The target was cytochrome c from Alphaproteobacteria, one of a family of heme proteins that carry electrons.

Target sequence: MLKLHLRTVPVGASLLCAAIAQAQPAAPAPENAPFEVEQVFAGTCGFCHSDGGRAAGKGPQLMNSPRDDDFLRNRIKLGKQGAMPAFDGAFTDAQIDLIVKYIRALKPREG

The starting design was a helical minibinder of 66 residues: SQNDRVLDALVDKQLRKAKRLSREKGIDTSKFMRDLEKARKERSMKAFIETAIAHPEIMKEVVKLQ

The site comprised a target helix bearing A42, G43, T44 and F47, a nearby loop bearing F35, and a loop running from K80 to F91. All structures and binding effects described here were computed rather than measured, and they may be mistaken. Each round applied swaps to the best design so far, called the template.

Round 1 swapped Q to L at position 14, E to L at position 42 and A to R at position 54. Binder Q14, in helix 1, had hydrogen-bonded to the backbone of target G43, while the other two had no stable contact. Applied to the template, the set was predicted to be binding-neutral and was not kept. L14 only grazed target G43 and the others stayed off the interface, suggesting that the hydrogen bond was dispensable.

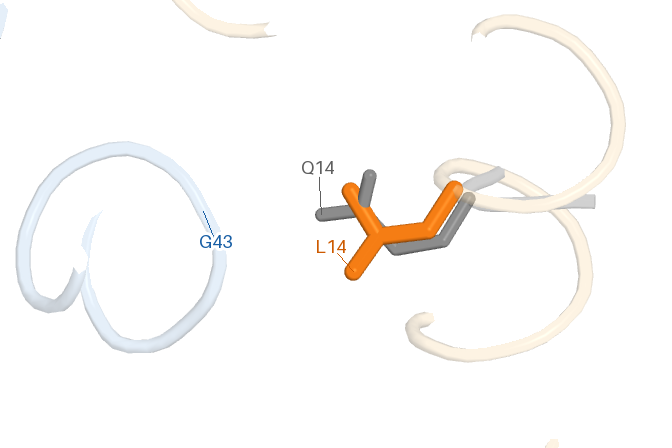
Q to L at position 14 beside target G43, with the old side chain gray, the new one orange and the target blue. Only one of the repeated predictions is pictured each time, with dashes for its possible hydrogen bonds; some don't hold up in repeat predictions, and the text doesn't count them.

Round 2 swapped A to Q at position 52, in helix 3, where alanine had made no lasting contact. The prediction was a large upgrade to binding, and this design became the template. Q52 rested against target G43 and hydrogen-bonded to target T44. Binder M59 also gained contact with target Q39, while binder Q14 lost its hydrogen bond. The longer side chain probably bridged a gap and supplied a polar partner for the threonine.

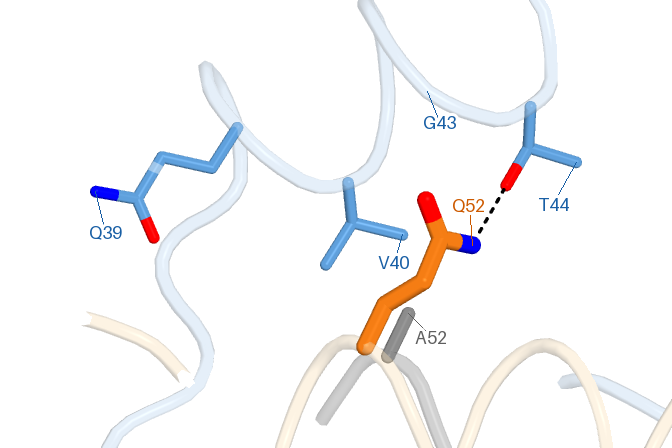
A to Q at position 52, with target Q39, V40, G43 and T44.

Round 3 swapped N to Y at position 3, V to M at position 6 and V to Y at position 63. Binder N3 and V6 had lain against target P85, and V63, in helix 4, against target A42. With these swaps, binding was expected to weaken sharply, so the template stood. Y3 and M6 still met the proline and Y63 spread across target E38, Q39 and A42, but binder M45 and I49 lost target A90. The added bulk may have displaced helix 3, although no single swap could be blamed.

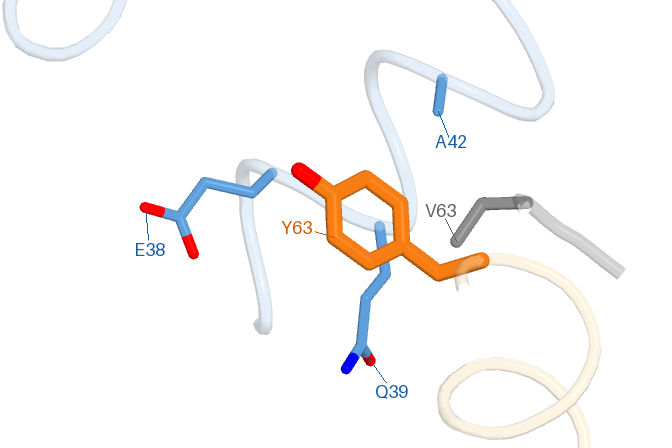
V to Y at position 63, with target E38, Q39 and A42.

Round 4 swapped Q to N at position 2. The glutamine had touched target G82 and hydrogen-bonded to the target backbone at K80, G82, A83 and M84. Predicted binding was preserved, and the template was unchanged. The shorter N2 retained only the packing against G82, so those hydrogen bonds apparently added little, perhaps because water could satisfy the same groups.

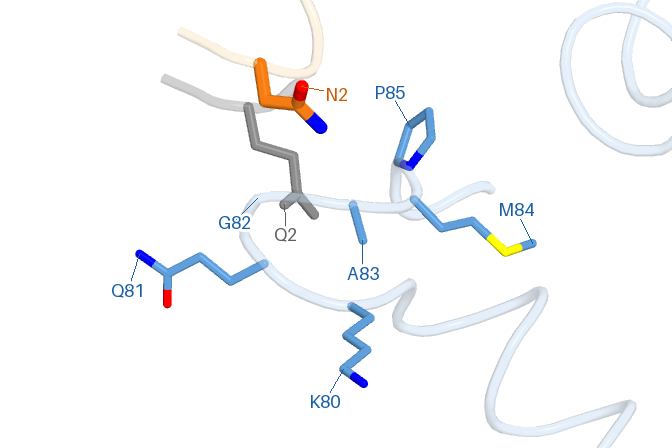
Q to N at position 2, with the target loop from K80 to P85.

Round 5 swapped L to P at position 10, in helix 1, where leucine had sat against target T44 and F47. The swap disfavored binding in the prediction and was dropped. P10 kept F47 but lost T44, and binder Q2 and N3 lost some contact with the target loop, although hydrogen bonds to target G43 and Q39 appeared elsewhere. Proline likely removed useful nonpolar packing and may also have strained the helix.

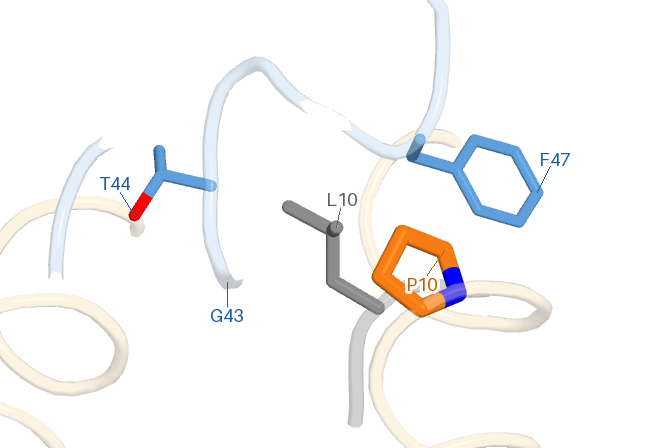
L to P at position 10, with target G43, T44 and F47.

Round 6 swapped I to F at position 53, in helix 3, where isoleucine had touched target A33 and F35. This amounted to a large downgrade in predicted binding and was discarded. The variant could not be placed reliably on the target, so its contacts were unknown. A rigid ring may have been too bulky for the space.

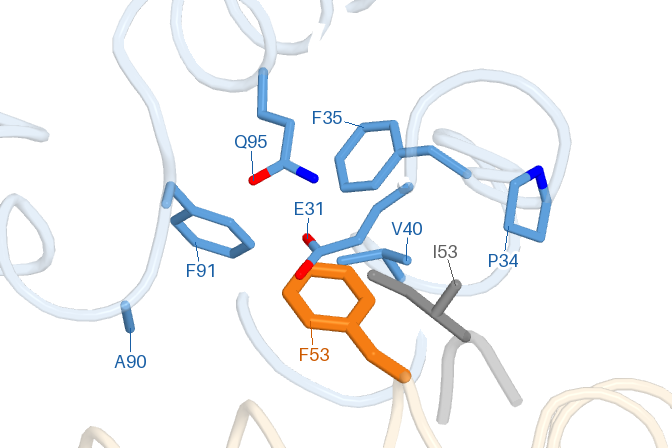
I to F at position 53, with target residues including P34, F35, V40 and F91.

Round 7 swapped K to M at position 46, in helix 3, where lysine had leaned on target A90. Binding was expected to weaken greatly, and lysine stayed. M46 still touched A90, and binder V63 gained target Q39, so the contacts did not explain the result. Loss of the positive charge was one possible cause.

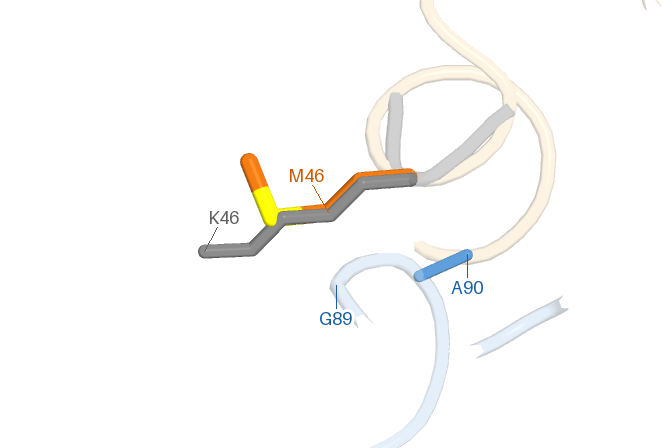
K to M at position 46, with target G89 and A90.

Round 8 swapped Q to H at position 2, L to Y at position 10 and K to V at position 46. On the target, the glutamine had bonded to the backbone around G82, the leucine had met T44 and F47, and the lysine had met A90. Modelled binding was severely impaired, and the set was rejected. H2 touched target G82 and A83 without hydrogen bonds, Y10 kept target F47 and bonded to the T44 backbone, and V46 touched target G89 and A90. Earlier rounds cast suspicion on positions 10 and 46, but their effects were not separated here.

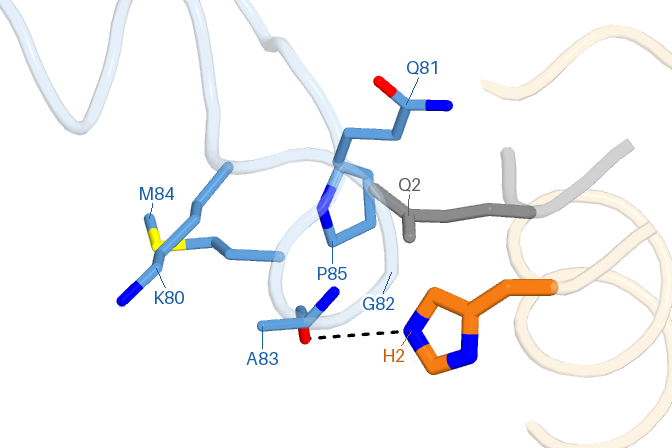
Q to H at position 2, with target K80 through P85.

Round 9 swapped Q to F at position 2, Q to S at position 14 and F to V at position 48. Binder Q2 had bonded to the target loop, while Q14 had only brushed target G43, and F48 target G43 and T44. Applied together, the swaps were predicted to disfavor binding strongly and were dropped. F2 lay along target G82 to P85, while S14 and V48 made no stable contact. Binder Q52 moved its hydrogen bond from target T44 to the G43 backbone. One possibility was that F48 had helped position Q52, a helical turn away.

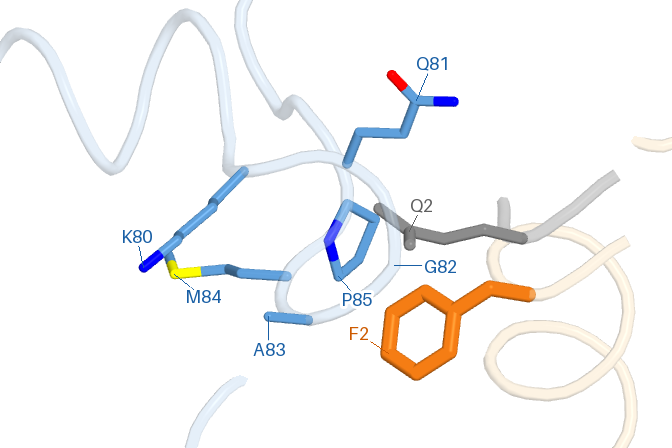
Q to F at position 2, with target K80 through P85.

Round 10 swapped K to Y at position 46, again replacing the lysine beside target A90. The computed result was a downgrade to binding, and the template stood. Y46 kept that contact, but binder I49 lost target F87. Like methionine, tyrosine reached the alanine without matching lysine's performance, consistent with a role for charge.

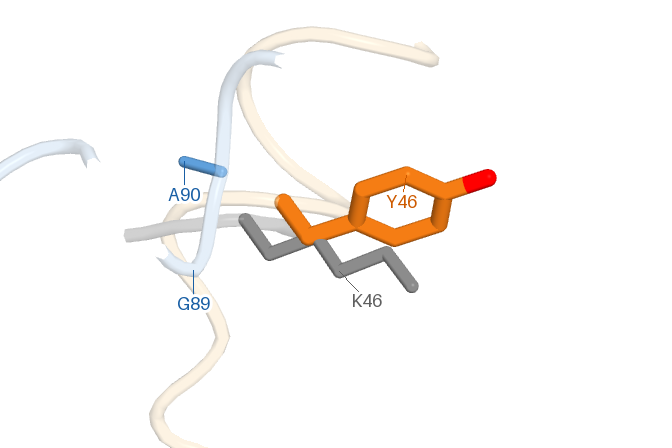
K to Y at position 46, with target G89 and A90.

Round 11 swapped M to L at position 45, in helix 3, where methionine had rested on target F87 and A90. The hold on the target was expected to weaken, so methionine remained. L45 kept both partners, but binder N3 lost target P85 and binder V63 moved from target A42 to Q39. The branched side chain may have altered how the binder sat.

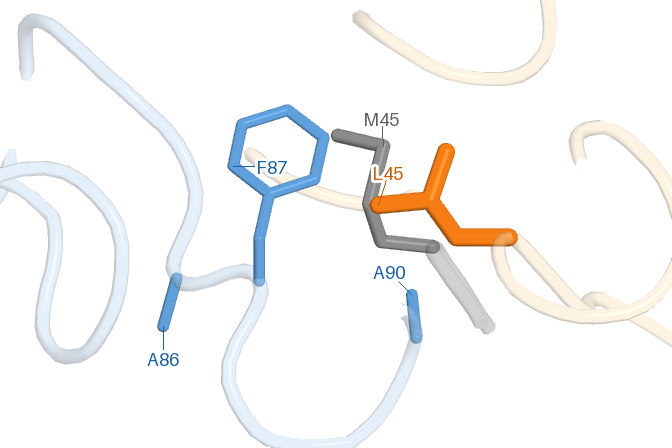
M to L at position 45, with target A86, F87 and A90.

Round 12 swapped I to W at position 49, in helix 3, where isoleucine had nestled among target T44, F87, A90 and F91. Predicted binding was heavily impaired, and the swap was discarded. No trustworthy arrangement of the complex emerged. Tryptophan probably overfilled the space between the target's helix and loop.

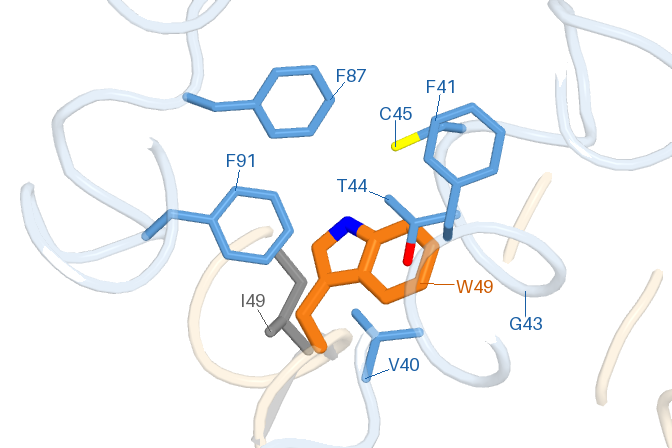
I to W at position 49, overlaid on the earlier design's pose, with target residues including T44, F87 and F91.

Round 13 swapped I to L at position 53, whose partners had been target A33 and F35. The swap was computed to disfavor binding and was not kept. L53 touched target F35 and V40 instead, and binder V63 again shifted from target A42 to Q39. Since leucine and isoleucine are the same size, shape seemed to matter here.

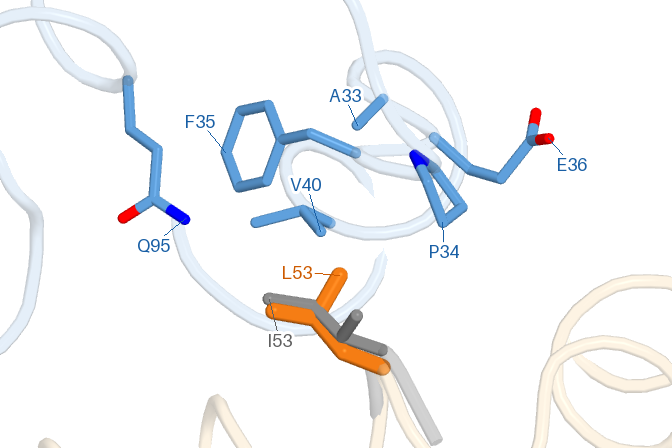
I to L at position 53, with target residues including A33, F35 and V40.

Round 14 swapped V to W at position 6, in helix 1, where valine had touched target P85. This was a predicted upgrade to binding and entered the template. W6 covered target A83, M84 and P85. Binder Q14 and K17 gained target F47, Q2 and N3 gave up some loop contacts, and binder K13 came near the similarly charged target K58. The broad ring's packing on the loop probably outweighed those costs.

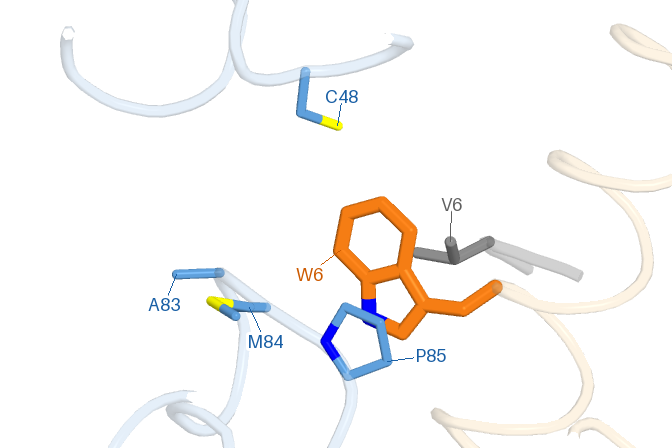
V to W at position 6, with target C48, A83, M84 and P85.

Round 15 swapped K to W at position 13, K to E at position 31 and I to M at position 53. Binder K13 had touched target F47 near target K58, K31 in helix 2 had no stable contact, and I53 had met target A33 and F35. Modelled binding was improved, and all three swaps were carried forward. W13 lay across target G43, G46 and F47, E31 stayed off the interface, and M53 kept target F35. Binder W6 and A9 also gained target F47, and L10 regained target T44. Covering the glycines with a flat ring while removing a charge repulsion plausibly helped, but no swap was tested alone.

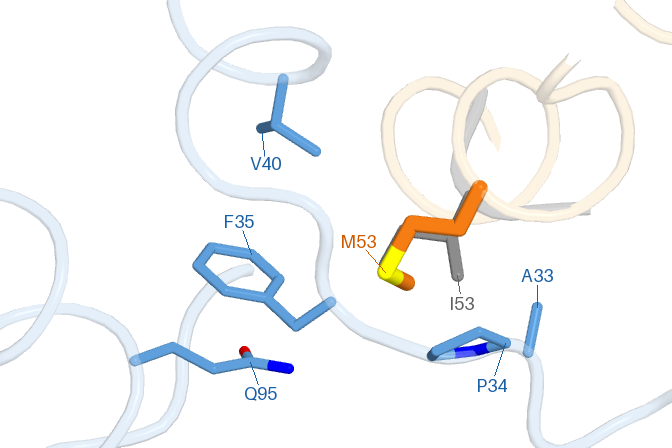
I to M at position 53, with target residues including A33, F35 and V40.

Round 16 swapped L to F at position 10, K to Y at position 60 and Q to Y at position 66. Binder L10 had met target T44 and F47, K60 had skimmed target Q39, and the terminal Q66 had touched target A42. Binding was expected to weaken markedly, and the template stood. F10 added target P85 and F87, Y60 still skimmed Q39, and Y66 added a hydrogen bond to the A42 backbone. Binder Q2 and V63 lost target Q81 and E38, respectively. These contacts did not readily explain so large a decline.

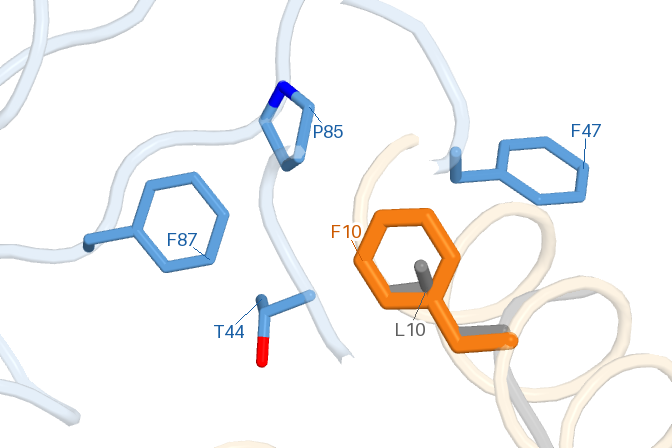
L to F at position 10, with target T44, F47, P85 and F87.

Round 17 swapped A to V at position 9, L to Q at position 10 and A to L at position 54. Binder A9 had touched target F47, L10 had touched target T44 and F47, and A54 had no stable partner. Predicted binding was impaired, and the set was dropped. V9 kept its contact and L54 made none, while Q10 only grazed the target helix. Binder W6 lost target F47 and A83, although Q2 regained hydrogen bonds to the loop. A polar residue in a nonpolar cluster was a likely cause, though not an isolated one.

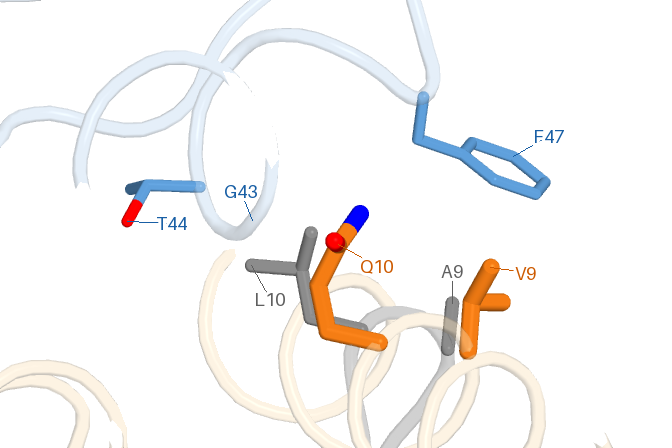
L to Q at position 10 and A to V at position 9, with target G43, T44 and F47.

Round 18 swapped V to L at position 63, where valine had by then rested on target E38 and Q39. Applied to the template, the swap strongly disfavored predicted binding and was rejected. L63 met target Q39 and A42, while binder Q66 lost A42 and binder Q14 lost target G43. The longer side chain may have pushed helix 4 out of place.

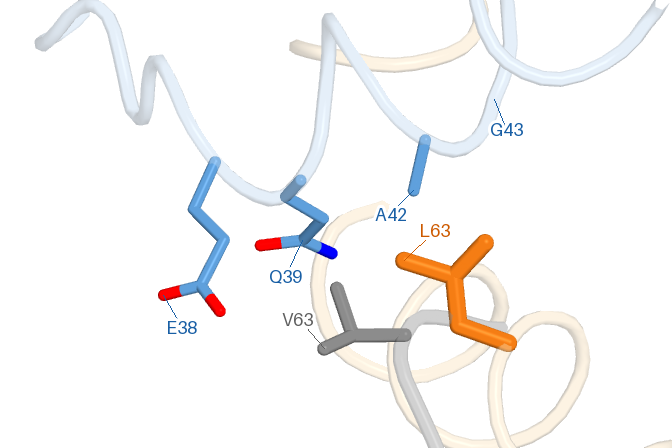
V to L at position 63, with target E38, Q39, A42 and G43.

The best design was the template from round 15, which had a confidently modelled interface and was predicted to bind far better than the start. It carried V to W at position 6, K to W at position 13, K to E at position 31, A to Q at position 52 and I to M at position 53.

Final sequence: SQNDRWLDALVDWQLRKAKRLSREKGIDTSEFMRDLEKARKERSMKAFIETQMAHPEIMKEVVKLQ

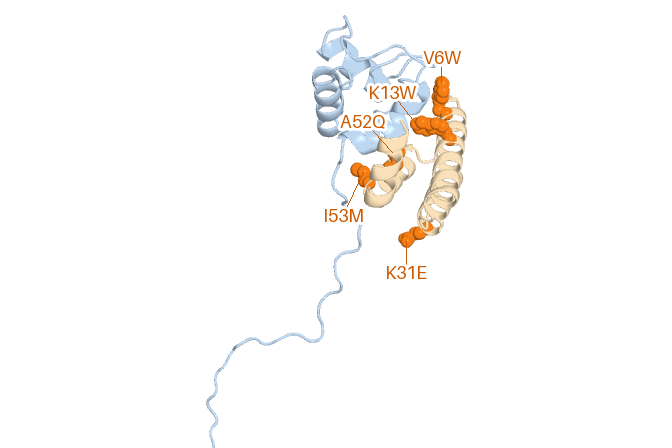
The final complex, with the target pale blue, the binder pale orange and the side chains that differ from the start as orange spheres.

Overall, the predictions favored glutamine at binder position 52, reaching target G43 and T44, and a nonpolar face on helix 1 around target F47. That face had tryptophan at position 6 over the target's P85 loop, leucine at position 10 and, on the evidence of a combined swap, tryptophan at position 13. In helix 3, they favored M45, K46 and I49 against the target patch of F87, A90 and F91, with isoleucine or methionine at position 53 beside target F35. In helix 4, they favored a compact valine at position 63. Hydrogen bonds from binder positions 2 and 14 appeared expendable. The predictions argued against aromatic bulk at positions 49 and 53, leucine at 45 or 53, larger residues at 63, and replacing L10 or K46. Extra contacts alone were an unreliable guide to better predicted binding.